# Interface substitutions in a minibinder against a TetR-type protein

The target was an HTH tetR-type domain-containing protein from the Terrabacteria group.

Target sequence: MTTEYSGTGDPARSLALLWRTRDKPSRKGGDLSVERIVRAAIEVADAEGLAALSMRRVAERLGVGTMTLYTHVPGKGELLDVMLDTVYGETARPDEVPGGWRGRLAQIARENFALYLRHPWLLQVATTRPPLGPNVIAKYEYELRAVDGIGLTDLEMDAVVTLVTGYVHGAARPAVETAQASRDTGMTEQQWWHAHAPYLEKVLDPGRFPLAARVGTTAGQEYQAAGDPARAFEFGLARLLDGIEVLVRDRAGAASAGVTGR

Its binding site was a largely helical surface that included Thr66, Met67, Thr68, Tyr70 and Thr71, together with Arg56 and the loop residue Gly65. A 79-residue helical minibinder provided the starting point for a ranked series of variants.

Starting sequence: GEAEQAREIADALLEVYDAAQAELEEAGFPPDHPILREVAARMARVRRNRGDLESLQEFQREAYAFVFEVMAEEERFAQ

Here is the predicted structure of the unmutated complex.
Amino acid sequence: MTTEYSGTGDPARSLALLWRTRDKPSRKGGDLSVERIVRAAIEVADAEGLAALSMRRVAERLGVGTMTLYTHVPGKGELLDVMLDTVYGETARPDEVPGGWRGRLAQIARENFALYLRHPWLLQVATTRPPLGPNVIAKYEYELRAVDGIGLTDLEMDAVVTLVTGYVHGAARPAVETAQASRDTGMTEQQWWHAHAPYLEKVLDPGRFPLAARVGTTAGQEYQAAGDPARAFEFGLARLLDGIEVLVRDRAGAASAGVTGR
Amino acid sequence: GEAEQAREIADALLEVYDAAQAELEEAGFPPDHPILREVAARMARVRRNRGDLESLQEFQREAYAFVFEVMAEEERFAQ
């Protein structure tokens, strides 16, 4: 629907909350904590979407007064920051991944793709101003490690990570939308396709649209749907990694030439 | 810039005060109760100062303390 932005509150208050540098014990009469509040907020966003998120809705889910929430979290903007940092902590970060830099980036891409499917509201939040919390930073550190020591400059390492995560963001959107359409309409992608494909066959004149008719028929028969977002994600990921491989090989060739010609 | 930051702070303050008003009304406070008048006065002050970043930042500090005042009033009212 609309884009939400992190970092809309006071930077000092947001940073203190993200790093919990002023954490206090649960208040009398309950075991309420920032962690419980954030978990409940994530559950609201997951189940009902980001537009349904409000301090009151979260308070209702927790069975507490809304003013009680404000004693722990200054406002919705700061809550969103901690929600984002919390879910970015969910990606798996194994110490060893087979396949070198290529395998490590593929694992990162797949974890990020799964993350968007678990938390579709992440697609409603701008990616240009991330919360500067411990999980976001740890995630970036892990991602840079995937391409460390392979001959890239610092700027190239950052650019590669940005390219991969940006690709996943774009590729995850159709997968999320497909899942939501099924939930909202009660119709599977296959049911939708079977209801609409016969009419499409009648209007797709091969004389006017030879490529759409040929390619579209092949794809529709294979997918039994208008598209296959998970297959498209894997196809594009492989192509992206092939392009990064050209860069890595160019840098290795430049380093060899530089050693011999200097 | 400063104008956008001021607008964001004003909106956040109004959300806190709107939540306070709703919670007090749900608890059965009469419309003329002093705490509800104070909420209304604070909302009006924010609206009058929407373009004044320095004032709005000061109001944010005051709003935190006010949350505790609302909770104290709710506790007294329930007795």

The binder met this surface with its first and third helices, surrounding target Met67 with its own Ala20, Glu23, Val67, Val70 and Met71. All structures and binding effects described here were predicted computationally rather than measured.

## 1. Phe68 to Gln

Binder Phe68, on the third helix, rested against target Thr71. In the Gln variant, the predicted hold on the target was weaker, and the substitution was dropped. No reliable bound arrangement emerged, but a flexible, polar amide may have been a poor replacement for the ring's packing surface.

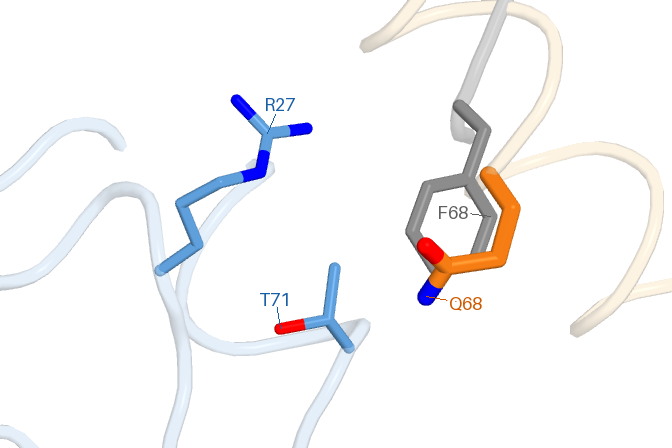
Phe68 to Gln, with the old side chain in gray, the new one in orange, and target Arg27 and Thr71 in blue. Only one of the repeated predictions is pictured each time, with dashes for its possible hydrogen bonds; only those that persist from model to model count as bonds in the text.

## 2. Val67 to Leu and Phe68 to Tyr

Binder Val67 lay against target Met67 and Tyr70, while its neighbour Phe68 met target Thr71. With Leu and Tyr in their places, the binder was predicted to bind far less tightly, so the starting design stood. The complex could not be modelled with confidence, and this step alone could not separate the two effects.

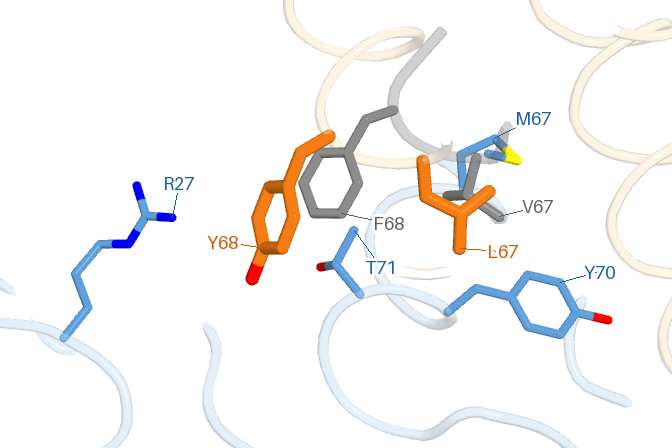
Val67 to Leu and Phe68 to Tyr, beside target Arg27, Met67, Tyr70 and Thr71.

## 3. Glu23 to Leu

Glu23, on the binder's first helix, touched target Gly65 and Met67 and hydrogen-bonded to the backbone of Thr66 and Met67. The Leu variant was expected to bind about equally well and was not adopted.

Leu23 kept only the Met67 packing, and binder Glu26 lost its salt bridge to target Arg56. New contacts may have compensated: binder Ala19 met target Thr66 and Met67, and binder Tyr64 reached target Arg13.

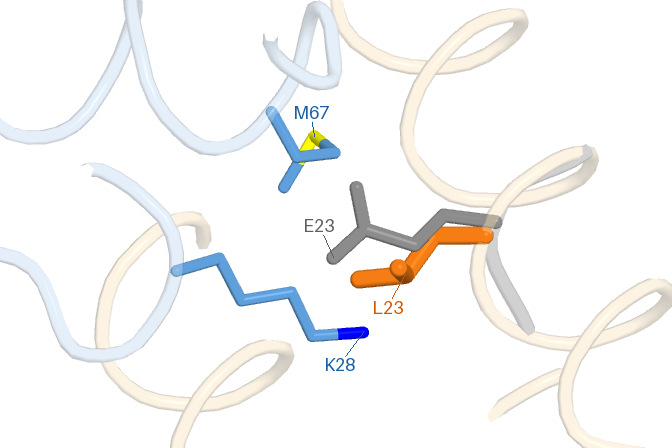
Glu23 to Leu near target Lys28 and Met67, with the old binder superimposed on the new pose.

## 4. Asn49 to Ala and Val67 to Phe

Binder Asn49, on the second helix, made no consistent target contact, whereas Val67 adjoined target Met67 and Tyr70. Following both substitutions, the complex showed severely impaired predicted binding, and neither was kept. No dependable pose was found. Crowding by the Phe ring seemed the likelier cause, although it was not isolated.

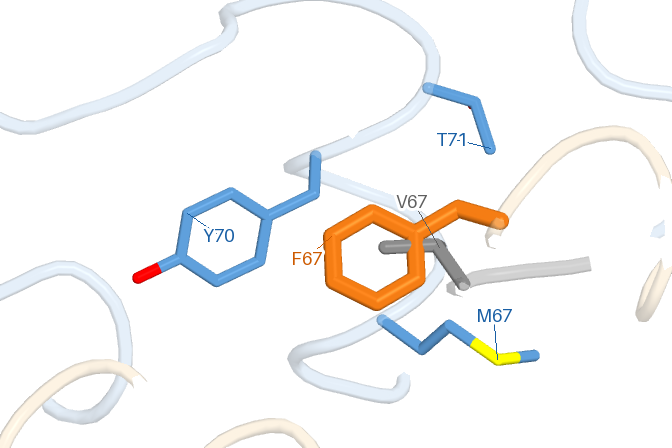
Val67 to Phe, with target Met67, Tyr70 and Thr71.

## 5. Glu15 to Lys and Tyr64 to Trp

Binder Glu15, on the first helix, only grazed target Tyr70 and Lys76, as binder Tyr64, on the third, did Tyr70 and Thr71. In the double variant, the computed hold was much weaker, and the pair was discarded. The binder's placement became uncertain. Repulsion from target Lys76, the bulk of Trp, or both could have been responsible.

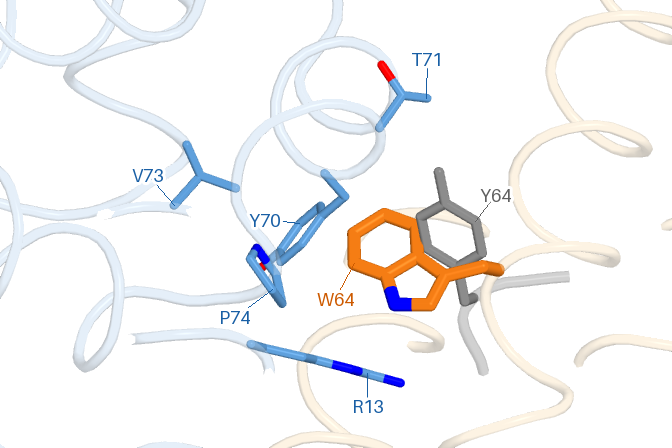
Tyr64 to Trp, with target Arg13, Tyr70, Thr71, Val73 and Pro74.

## 6. Val67 to Met

This step changed only binder Val67, which sat against target Met67 and Tyr70. With Met, the modelled binder appeared to bind far less tightly, so Val stayed. No convincing complex formed in the model, suggesting that the space suited a compact side chain and that hydrophobicity alone was insufficient.

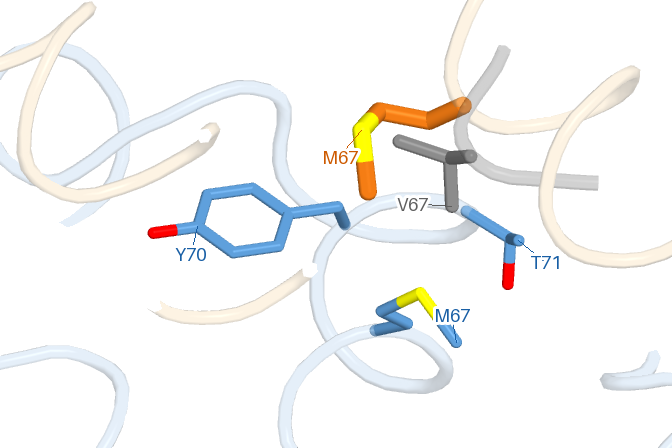
Val67 to Met, beside target Met67, Tyr70 and Thr71.

## 7. Ala22 to His and Phe68 to Tyr

Binder Ala22, on the first helix, scarcely reached target Arg56, and Phe68 leaned on target Thr71. With both substitutions made, the binder was expected to bind better and became the best design so far.

His22 packed against Arg56 and Tyr68 preserved the Thr71 contact, although binder Glu26 lost its salt bridge to Arg56. The longer reach of His may have helped, but neither substitution could be credited alone.

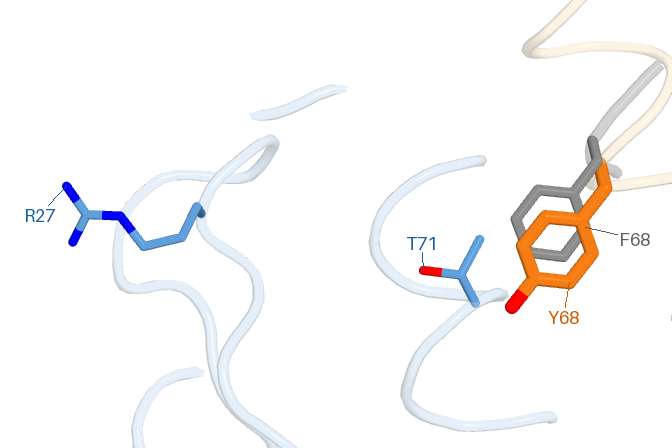
Phe68 to Tyr, with target Arg27 and Thr71.

## 8. Val16 to Ile

Val16, on the binder's first helix, contacted target Tyr70. Following its replacement by Ile, the complex showed improved predicted binding, and the substitution was carried forward.

Ile16 still met Tyr70, while binder Tyr64 now lay against target Pro74 and hydrogen-bonded to its backbone. The extra carbon probably filled space beside the aromatic ring and may have settled the binder against the adjacent loop.

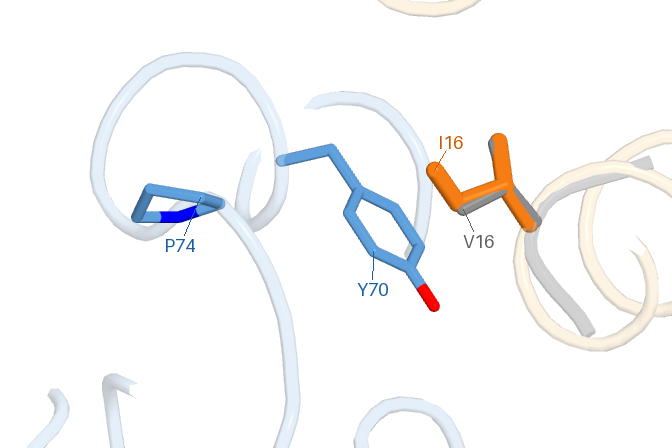
Val16 to Ile, beside target Tyr70 and Pro74.

## 9. His22 to Tyr

In the best design so far, binder His22 both packed against and hydrogen-bonded to target Arg56. In the Tyr variant, the predicted hold was essentially unchanged, and His was retained. Tyr kept the packing without the hydrogen bond, suggesting that this bond contributed little.

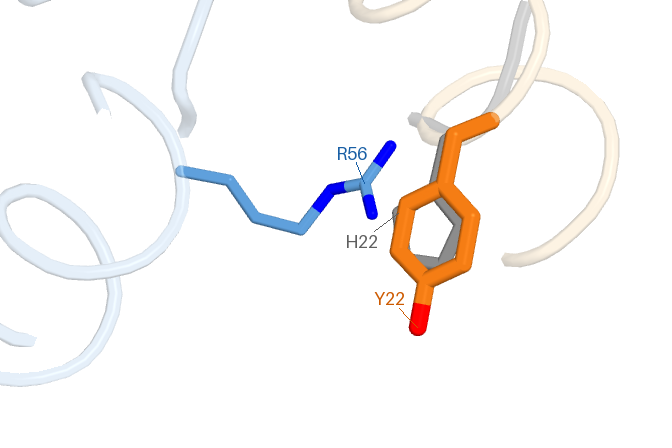
His22 to Tyr, next to target Arg56.

## 10. Ile16 to His

Binder Ile16 presented a nonpolar surface to target Tyr70. With His there, the binder was computed to bind much less tightly, so Ile remained.

His16 still touched Tyr70, but binder Tyr64 lost its hydrogen bond to target Pro74, and binder Met71 exchanged target Thr68 for Lys28. A flat, polar ring apparently seated the binder less well than either Val or Ile.

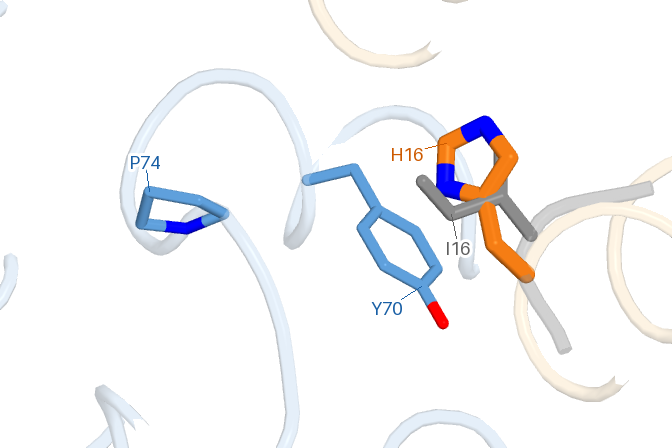
Ile16 to His, with target Tyr70 and Pro74.

## 11. Glu23 to Asp and Tyr68 to Phe

Binder Glu23 contacted target Gly65 and Met67 and bonded to the Thr66 and Met67 backbone, while binder Tyr68 met target Thr71. Once both were replaced, the binder was expected to bind far worse, and the pair was rejected.

Asp23 kept the backbone hydrogen bonds and packed against Thr66 and Met67, and Phe68 still met Thr71. These contacts did not explain so large a loss, nor show which substitution caused it.

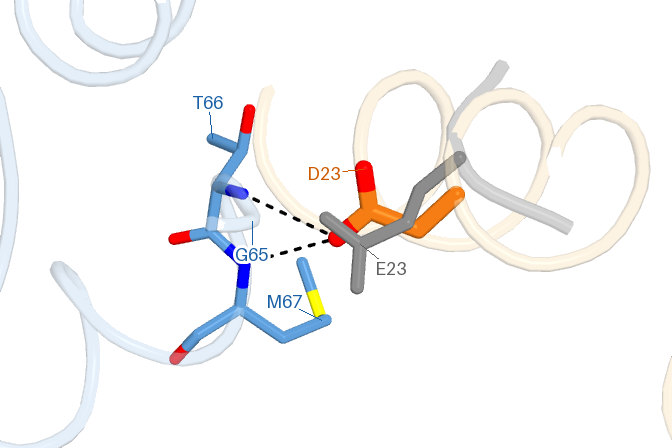
Glu23 to Asp, beside target Gly65, Thr66 and Met67.

## 12. Val67 to Leu

Binder Val67, still against target Met67 and Tyr70, was changed to Leu on its own. Following this substitution, predicted binding was greatly impaired, and Val was kept. The model yielded no trustworthy pose. One added carbon and a shifted branch point seemed more than this position could accommodate, which could also account for step 2.

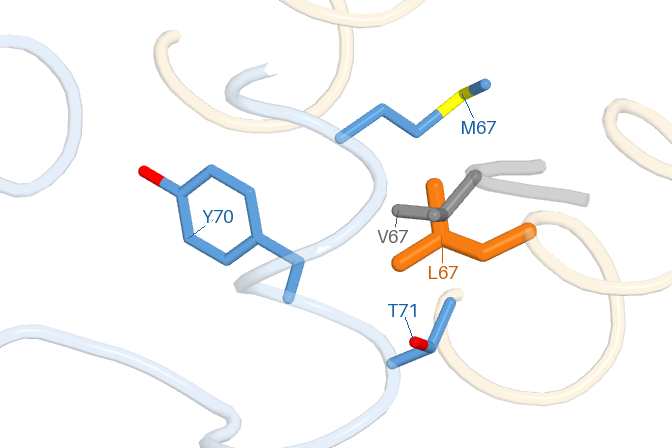
Val67 to Leu, with target Met67, Tyr70 and Thr71.

## 13. His22 to Ser and Val67 to Met

Binder His22 engaged target Arg56, and Val67 abutted target Met67 and Tyr70. In the double variant, the modelled hold was far weaker, and neither substitution was retained. The bound geometry was unresolved. Given step 6, Met could have sufficed to cause the loss, leaving the effect of Ser unknown.

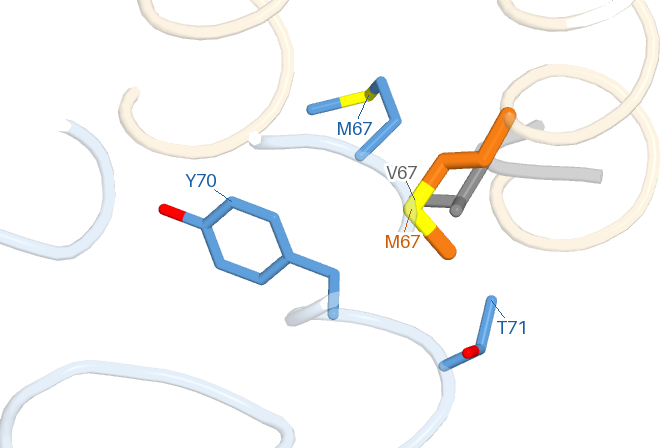
Val67 to Met, near target Met67, Tyr70 and Thr71.

## 14. Asp18 to Glu and Met71 to Tyr

Binder Asp18, on the first helix, brushed target Arg56, while Met71, on the third, lay across target Met67, Thr68 and Thr71. With Glu and Tyr, the binder was predicted to bind much less tightly, and both were set aside. It could not be placed reliably. A rigid ring may have fitted poorly where flexible Met had lain, though a contribution from Glu18 was not excluded.

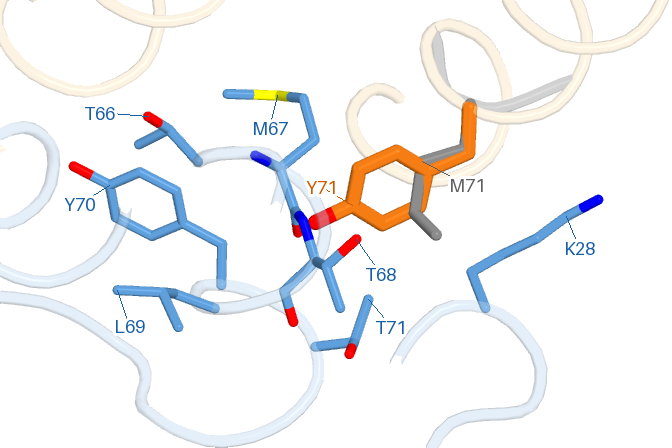
Met71 to Tyr, overlaid on the earlier design's pose, with target Lys28 and Thr66 through Thr71.

## 15. Ala19 to Asp

Ala19, on the binder's first helix, rested on target Thr66. With Asp in its place, the binder was expected to bind better, and the substitution was kept.

Asp19 retained the Thr66 contact, formed a salt bridge with target Arg56, and both packed against and hydrogen-bonded to target Tyr70. These interactions probably outweighed the loss of the hydrogen bond between binder His22 and Arg56.

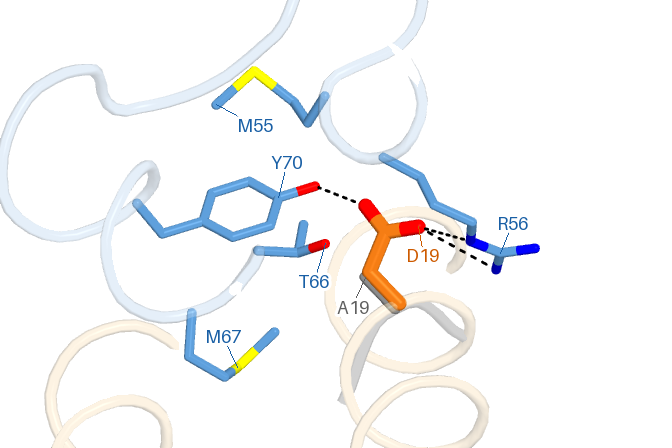
Ala19 to Asp, with target Met55, Arg56, Thr66, Met67 and Tyr70.

## The resulting design and the target's preferences

The best design overall came from step 15 and ranked far above the start in predicted binding. It carried Val16 to Ile, Ala19 to Asp, Ala22 to His and Phe68 to Tyr, and its interface was modelled with confidence.

Final sequence: GEAEQAREIADALLEIYDDAQHELEEAGFPPDHPILREVAARMARVRRNRGDLESLQEFQREAYAFVYEVMAEEERFAQ

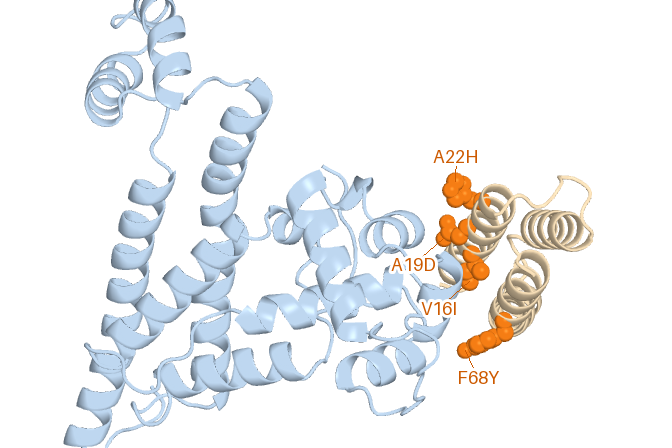
The final complex, with the target in pale blue, the binder in pale orange, and side chains differing from the start as orange spheres.

The predictions favored a closely fitted nonpolar core around target Met67 and Tyr70, supplied by binder Ile16, Ala20, Val67, Val70 and Met71. Position 16 did best with Ile, and position 67 with compact Val. Aromatic residues flanked this core, with binder Tyr64 against target Arg13 and Pro74, and binder Tyr68 against target Thr71.

On the polar side, the predictions favored Asp at binder position 19, linking target Arg56 and Tyr70. Binder Asp18 also formed a salt bridge with Arg56 in the final model, and either His or Tyr served at position 22. Binder Glu23 hydrogen-bonded to the target backbone, although Leu was tolerated there in the starting design.

The predictions argued against larger side chains at binder position 67, His at 16 and Gln at 68. Lys15 with Trp64, Asp23 with Phe68, and Glu18 with Tyr71 were also disfavored, but were assessed only as pairs.